# Nanobody design against a Hyphomonas DUF1579 domain-containing protein

The starting design was a 115-residue nanobody, modelled against a strand-and-loop surface of a DUF1579 domain-containing protein from Hyphomonas. All structures and effects on binding described here were computed, not measured.

Target sequence: MITRLLGTYTGTGTWFEDSGRTCRYVISQTITRTPDGFRFAFHHTFENDDPEVDAVFDMVWSTGPLFLLKAGGTELGRGYVLDGFCHYTVELPGNLVEVSCLKTETGLKVWGSASRNKAGHAIAWTETLTG

Starting nanobody: QVQLVESGGGLVQAGGSLRLSCAASGFILFLGTSAWYRQAPGKEREWVAAITAVGKKIKYADSVKGRFTISRDNAKNTVYLQMNSLKPEDTAVYYCYVFLFGHYWGQGTQVTVSA

Backbone model:
Amino acid sequence: MITRLLGTYTGTGTWFEDSGRTCRYVISQTITRTPDGFRFAFHHTFENDDPEVDAVFDMVWSTGPLFLLKAGGTELGRGYVLDGFCHYTVELPGNLVEVSCLKTETGLKVWGSASRNKAGHAIAWTETLTG
Amino acid sequence: QVQLVESGGGLVQAGGSLRLSCAASGFILFLGTSAWYRQAPGKEREWVAAITAVGKKIKYADSVKGRFTISRDNAKNTVYLQMNSLKPEDTAVYYCYVFLFGHYWGQGTQVTVSA
């Protein structure tokens, strides 16, 4: 059930790059119900004035707790929601992304990673959100 | 295979203009933040202009504000950088950049501004 995850969240996160570099960022995120699933929308502002990022993913229910992940109408991945926990993958050319999101008493805890298959590079992040 | 290909660089006199293009293949540009970076010889690569995927928020580095314009044509899967009132200090290799759960870089195009 997605209901426990729905909401508007703000918080912070940190990217950890395989080069050893780290970057902190401020997060605005919403999780909203749609007619056939739910939508993740987020916006990141980096501490060092790097360019802002945003994204919207539409998750479309398939079977039971399972969903397909779409961006701009294109299916890019899949995932599942089990009471207060969401996990999904995104397959991009040369890049495999995995994200976990857990409802906490005060908001969300998010963990994720992205790797570039050919070079073996990896980027991981953690985020703590209130909402 | 993701590929970002820049074009439009070259030699121009100070005060002149150039338009850079970056065509993407292997993914859809408007799913991520697009930006232009530049790197002068012996200098660190620096961000100059960016446009976000969803909100289409545009931001410029102070050194180019009012002179450079970033734009994106989603139908052509292409991002542009219009550079006006060019100065010798704008001389650099310009790189197209997209962030979508990771860093995607073009190979760069040389811009040289002569006095």
């Amino acid at each position: 059930m997605i209901t426990r995850l729905l909401g508007t969240y703000t918080g912070t996160g940190t990217w950890f790059e395989d080069s050893g570099r780290t970057c902190r960022y401020v997060i605005s995120q919403t999780i909203t119900r749609t007619p056939d699933g739910f939508r993740f929308a987020f916006h990141h502002t980096f501490e060092n004035d790097d360019p802002e990022v945003d994204a919207v993913f539409d998750m479309v229910w398939s079977t039971g707790p399972l969903f397909l992940l779409k961006a701009g109408g294109t299916e890019l991945g899949r995932g599942y929601v089990l009471d207060g926990f969401c996990h999904y993958t995104v397959e991009l050319p040369g890049n495999l992304v995995e994200v976990s999101c857990l409802k906490t008493e005060t908001g969300l805890k998010v963990w994720g990673s992205a790797s570039r298959n050919k070079a073996g590079h990896a980027i991981a992040w953690t985020e703590t959100l209130t909402g | 295979q993701v590929q970002l290909v820049e074009s439009g660089g070259g030699l121009v006199q100070a005060g002149g203009s150039l338009r850079l293009s970056c065509a993407a293949s292997g993914f859809i540009l408007f799913l991520g933040t697009s930006a232009w970076y530049r790197q002068a010889p012996g200098k660190e690569r620096e961000w100059v202009a960016a446009i976000t995927a969803v909100g289409k928020k545009i931001k410029y580095a102070d050194s180019v504000k009012g002179r450079f314009t970033i734009s994106r044509d989603n139908a052509k899967n292409t991002v542009y950088l219009q550079m006006n009132s060019l100065k010798p200090e704008d001389t650099a290799v310009y790189y197209c950049y997209v962030f979508l759960f990771g860093h995607y870089w073009g190979q760069g195009t040389q811009v040289t501004v002569s006095a």

Numbering is sequential along each chain, with no antibody scheme applied. Residues labelled "target" belong to the target, and all others to the nanobody.

CDR2 lay along target residues 51–56. Thr52 and the backbones of Ala53, Val54 and Gly55 hydrogen-bonded to target Asp54, and Lys57 formed a salt bridge with target Glu52. CDR3 set Phe101 against target Phe57, Leu92, Val97 and Trp125, while CDR1 and the framework added further contacts. Each trial was built on and compared with the reference, the best design up to that point.

Trial 1. The predicted affinity of the Thr33Asn + Phe99Lys + His103Lys variant decreased sharply. In the reference, Thr33 of CDR1 hydrogen-bonded to the backbone of target Glu52. In CDR3, Phe99 packed against target Trp15 and Val53, and His103 hydrogen-bonded to target Glu17. The variant could not be placed reliably, so its contacts were unknown. Putting a charge where Phe99 had met nonpolar side chains may have been costly, but no replacement was isolated.

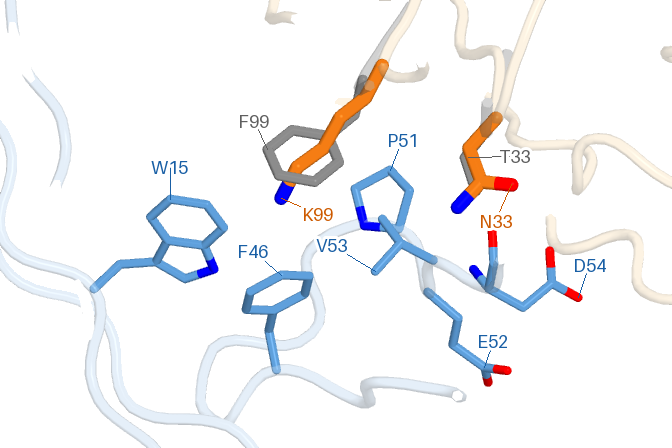
Thr33Asn and Phe99Lys laid onto the reference pose near target Trp15, Glu52 and Val53, with old side chains gray, new ones orange and target residues blue. Throughout, dashed lines are the polar contacts of just the one model drawn; the text follows the consensus of the predictions, so the two can differ.

Trial 2. With Gly102Val, the nanobody was predicted to bind better. The CDR3 glycine had only grazed target Asn95 and Ile123, whereas valine packed against Asn95. The added packing, and perhaps a stiffer loop, apparently outweighed the loss of the backbone hydrogen bond from Phe101 to the same target asparagine. This variant became the reference.

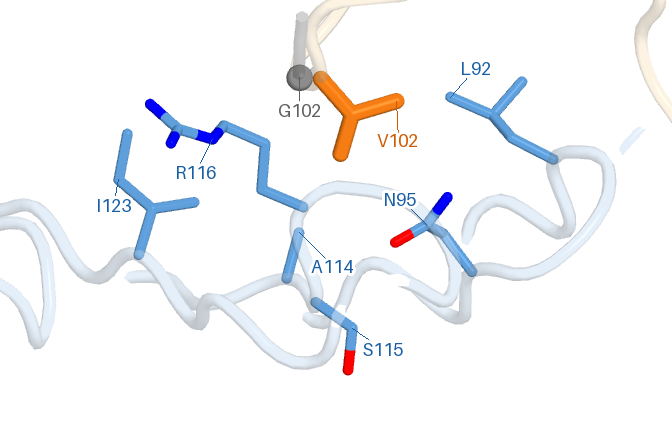
Gly102Val beside target Asn95 and Ile123.

Trial 3. Val54Met + Lys56Gly + Tyr104Phe was classed as strongly affinity-reducing in the prediction. Val54 of CDR2 had packed along target Asp54, Ala55 and Val56. Methionine reached target Val56 and Ala71 instead, and the backbone hydrogen bonds from positions 54 and 55 to target Asp54 disappeared. Lys56 had made little contact to lose, but Phe104 in CDR3 lacked the tyrosine's hydrogen bond to the backbone of target Pro93. Lys57 and Val102 also lost packing. With both loops disturbed, the cost could not be apportioned.

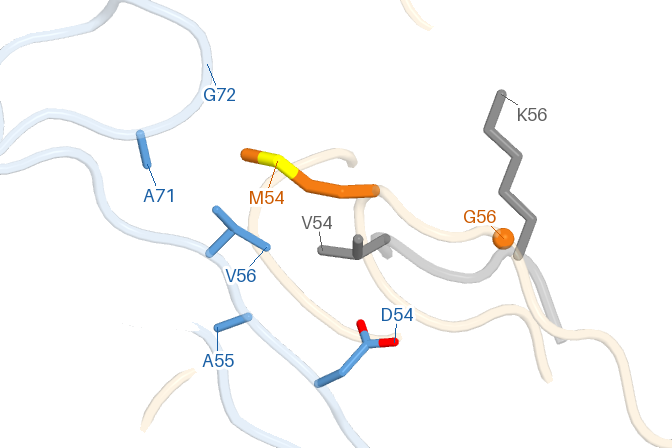
Val54Met and Lys56Gly near target Asp54, Val56 and Ala71.

Trial 4. As a result of Leu31Glu + Gly55Asn + Leu100Tyr, predicted affinity was lost. Glu31 in CDR1 kept the leucine's contact with target Ala71 and hydrogen-bonded to the backbone of target Gly72, but gave up target Leu76. Asn55 preserved the backbone bond to target Asp54. Tyr100 in CDR3 packed against target Phe57, Leu76 and Leu92, where leucine had sat loosely. However, Phe101 lost target Trp125, and Thr33 traded its hydrogen bond for packing on target Val53. The new contacts may have come at the expense of established ones.

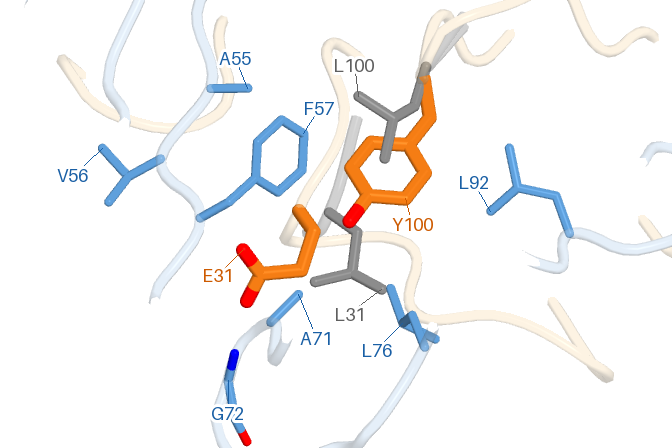
Leu31Glu and Leu100Tyr with target Phe57, Ala71, Gly72, Leu76 and Leu92.

Trial 5. Phe101Ser + Val102Leu + Tyr104Glu, all in CDR3, gave what was probably a worse binder by prediction. Phe101 had packed against target Phe57, Val90, Leu92, Val97 and Trp125, but the small, polar serine merely brushed Leu92. Leu102 lost the packing on target Asn95, and Glu104 lost the bond to target Pro93. The nanobody shifted, forming backbone hydrogen bonds from CDR1 to target Asp54 and Val56 while losing the Thr52 bond to target Asp54. The shift suggested that these CDR3 residues together helped hold the pose.

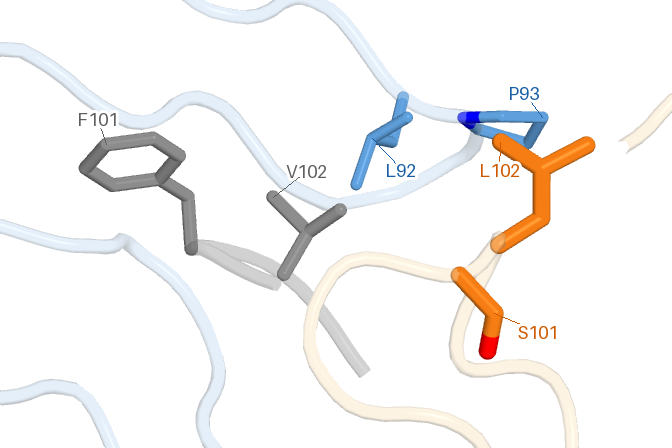
Phe101Ser and Val102Leu near target Leu92 and Pro93, with the reference nanobody laid onto the variant's pose.

Trial 6. Carrying Leu100Phe alone, the nanobody was expected to bind the target less readily. Like the earlier tyrosine, the ring packed against target Phe57, Leu76 and Leu92, and Thr33 gained target Val53. Meanwhile, Phe101 lost target Leu92, Tyr104 lost its bond to target Pro93, and Lys57 stopped packing on target Glu52. Both aromatic replacements thus coincided with lost Phe101 contacts, suggesting that a second ring here crowded its neighbour.

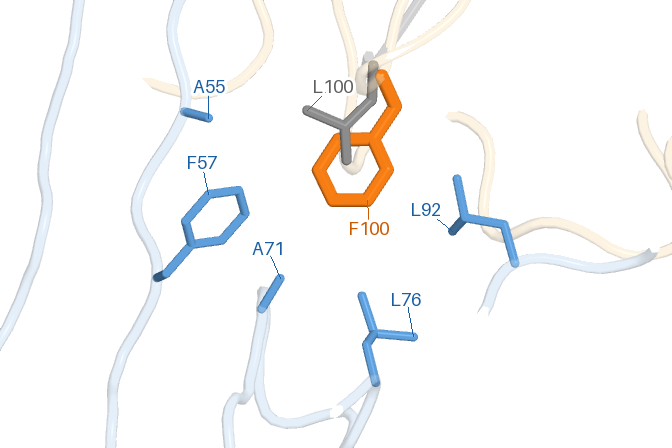
Leu100Phe among target Phe57, Leu76 and Leu92.

Trial 7. The Val54Tyr variant's computed affinity fell steeply. Tyrosine hydrogen-bonded to the backbones of target Val56 and Gly72, but kept only Val56 of the valine's three packing partners. As with methionine, positions 54 and 55 lost their backbone bonds to target Asp54, and new packing by Thr52 and Leu100 did not compensate. A larger side chain here seemed to pull the CDR2 turn away from the aspartate.

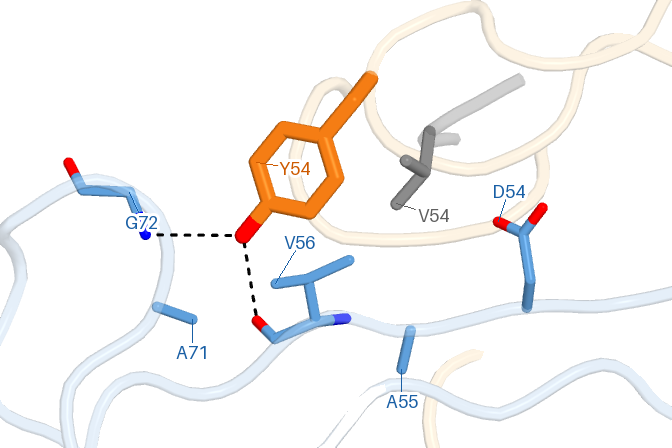
Val54Tyr with target Asp54, Val56 and Gly72.

Trial 8. As for Phe101Val, the nanobody ended up binding worse in the model. Valine still packed against target Leu92, Val97 and Trp125, but no longer reached target Phe57 or Val90. Thr33 picked up target Val53. Hydrophobicity alone appeared insufficient, and this patch probably needed the reach of the ring.

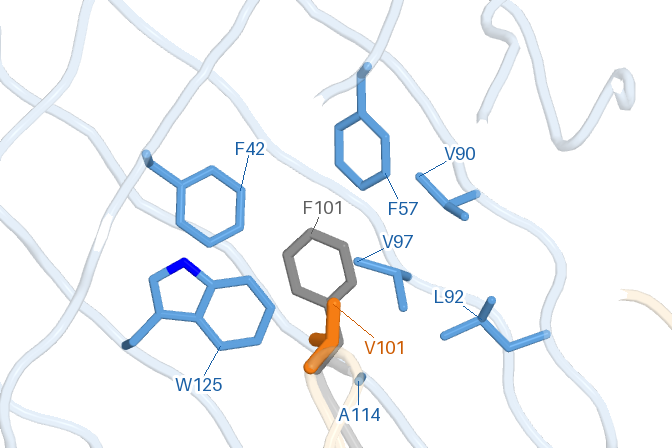
Phe101Val among target Phe57, Val90, Leu92, Val97 and Trp125.

Trial 9. Lys56Gln + Lys57Leu + Val102Ile was predicted to be roughly affinity-neutral. Gln56, like the lysine, hardly touched target Asp54, and Ile102 packed on target Asn95 as valine had. Leu57 gave up both the packing and the salt bridge with target Glu52, suggesting that this CDR2 ion pair was dispensable, unless another replacement offset its loss. The reference was retained.

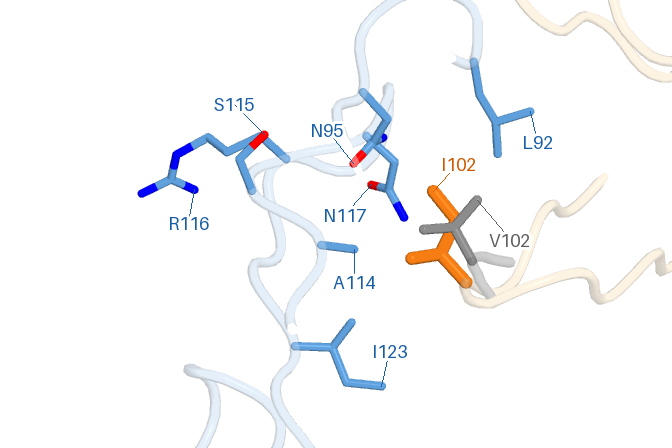
Val102Ile beside target Asn95 and Ile123.

Trial 10. Through Thr33Asn + Lys57Thr + His103Pro, predicted affinity was gained. Asn33 exchanged the threonine's bond to the backbone of target Glu52 for one to the backbone of target Asp54, and packed on target Val53. Thr57 scarcely met target Glu52, which paired with Lys59 in this design. Pro103 made no lasting contact where histidine had grazed target Arg116, but neighbouring Tyr104 gained packing on target Pro93 and a hydrogen bond to target Asn95. Proline may have steadied the loop, though the gain belonged to the set. Thr33Asn had also been in trial 1, which pointed to the lysines as the likelier problem there. This variant became the reference.

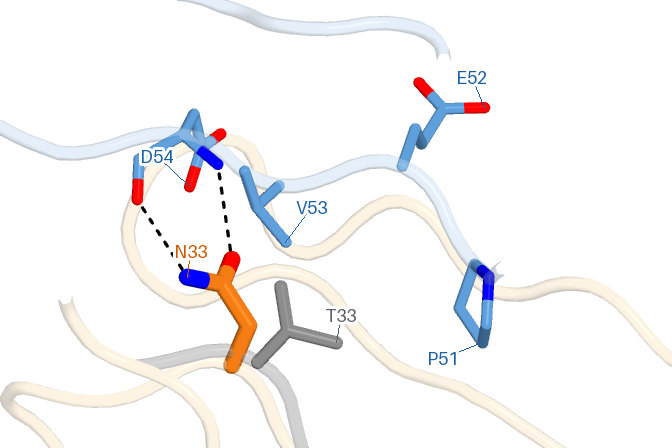
Thr33Asn along target Glu52, Val53 and Asp54.

Trial 11. Asn33His was predicted to give a far worse binder. No dependable pose emerged to show what became of the asparagine's contacts with target Val53 and Asp54. Since threonine and asparagine had both been accommodated, the rigid imidazole ring may have been too bulky to lie against this strand.

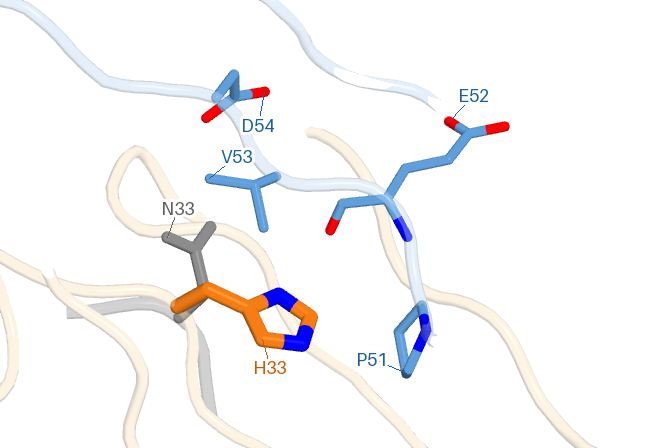
Asn33His near target Val53 and Asp54.

Trial 12. With Gly55His + Lys59Tyr + Val102Pro, the modelled nanobody bound the target much less readily. His55 kept the backbone bond to target Asp54. Tyr59 in CDR2 still packed on target Glu52, but replaced the salt bridge with a neutral hydrogen bond. Pro102 packed on target Asn95 and Ala114. Framework Tyr37 gained a bond to target Asp50, while Phe27, Thr52 and Phe101 each lost a packing contact. Removing the charge or constraining the CDR3 backbone could have hurt, but the contacts did not clearly explain so large a drop.

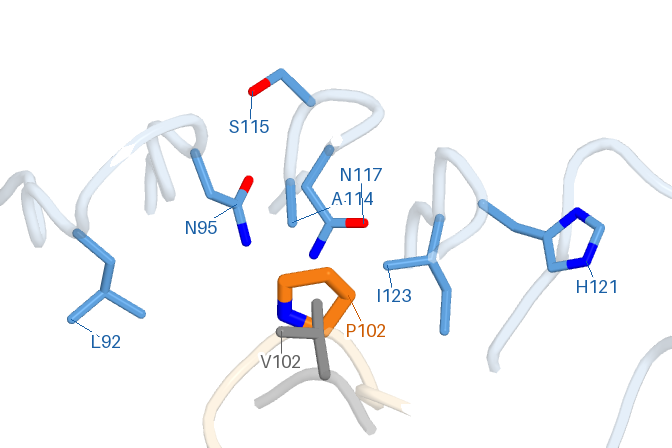
Val102Pro with target Asn95 and Ala114.

Trial 13. The Asn33Gly + Thr52Tyr + Lys59Tyr variant's expected affinity decreased greatly. It had no reliable pose. The replacements removed three side chains that had gripped target residues 52–54: Asn33 on Val53 and Asp54, Thr52 on Glu52 and Asp54, and Lys59 on Glu52. Their separate costs were unknown.

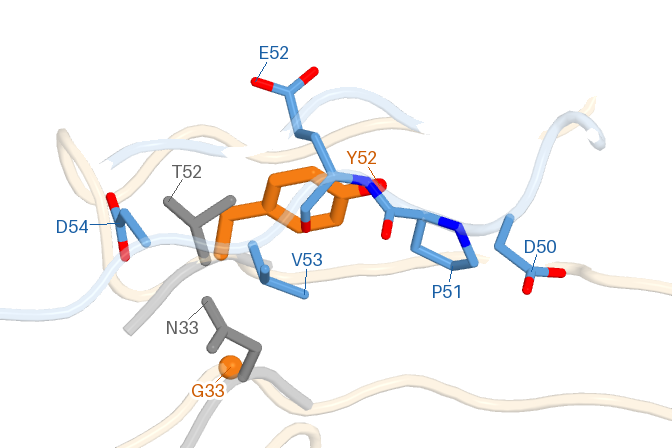
Thr52Tyr and Asn33Gly laid onto the reference pose near target Glu52, Val53 and Asp54.

Trial 14. Given Thr52Pro + Phe99Leu + Leu100Met, the nanobody was computed to bind far worse. Leu99 and Met100 kept the existing contacts with target Val53 and Leu92, respectively, and Leu31 gained target Thr74. Pro52, however, lost the threonine's packing on target Glu52 and its hydrogen bond to target Asp54. The backbone bonds from positions 53–55 to that aspartate vanished too. Proline, which cannot donate a hydrogen bond and restricts the backbone, was the likeliest cause, though it was not tested alone.

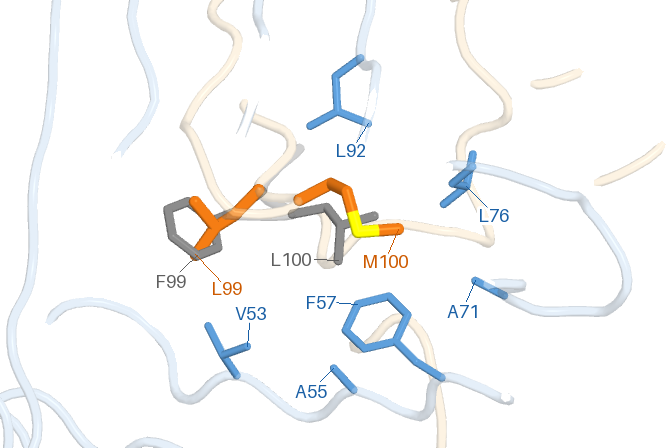
Leu100Met and Phe99Leu with target Val53 and Leu92.

Trial 15. Phe30Arg + Ser34Leu + Gly55Lys was classed as affinity-enhancing in the prediction. In CDR1, Arg30 hydrogen-bonded to target Thr74, where phenylalanine had made no steady contact. Position 34 stayed off the target before and after. Lys55 retained the backbone bond to target Asp54, and its charge may have suited this acidic stretch, although no salt bridge appeared. Phe27 gained packing on target Leu76 and Leu92, and Tyr37 bonded to target Asp50. All three replacements were carried forward, with their individual contributions unresolved.

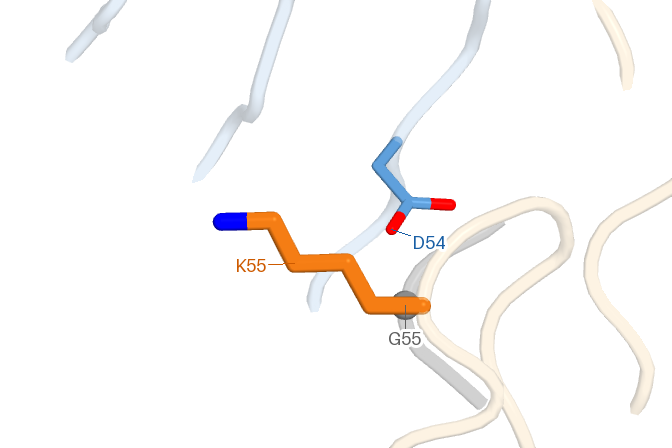
Gly55Lys beside target Asp54.

The best design overall came from trial 15 and carried Phe30Arg + Thr33Asn + Ser34Leu + Gly55Lys + Lys57Thr + Gly102Val + His103Pro. It was predicted to bind far better than the start, with a confidently modelled interface.

Final nanobody: QVQLVESGGGLVQAGGSLRLSCAASGFILRLGNLAWYRQAPGKEREWVAAITAVKKTIKYADSVKGRFTISRDNAKNTVYLQMNSLKPEDTAVYYCYVFLFVPYWGQGTQVTVSA

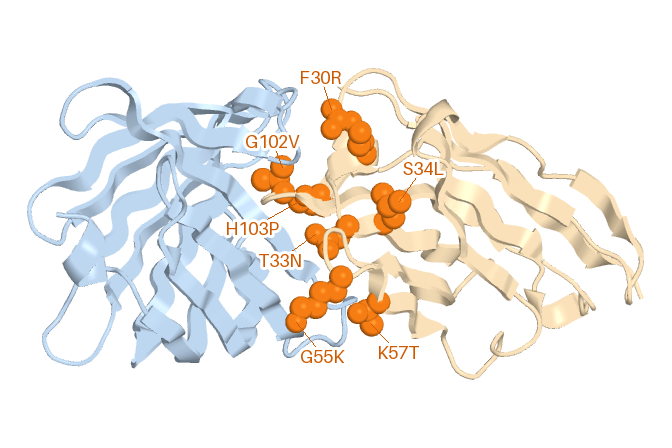
The whole final complex, with the target pale blue, the nanobody pale orange and side chains that differ from the start as orange spheres.

The predictions favored a binder that held two regions of the target. At the acidic stretch around target Glu52 and Asp54, they favored Thr52 and the backbone of positions 53–55 bonding to the aspartate, supported by a compact valine at 54. A small polar side chain at 33 and a lysine at 59 completed this grip in the best design. Position 55 kept its backbone bond with every side chain tried, and the lysine at 57 appeared expendable.

At the hydrophobic patch around target Phe57, Leu92 and Trp125, the predictions favored phenylalanine at 101, flanked by leucine at 100 and a β-branched valine or isoleucine at 102. Tyr104 suited target Pro93 and Asn95, while Phe27 and Arg30 extended the final interface to target Leu76 and Thr74. The predictions disfavored histidine at 33, bulk at 54, an aromatic ring at 100 and a smaller residue at 101. Proline at 52 or 102, tyrosine at 59 and lysine at 99 were suspect, but appeared only in combinations. New contacts did not pay off when they displaced the bonds to target Asp54 or the packing of Phe101.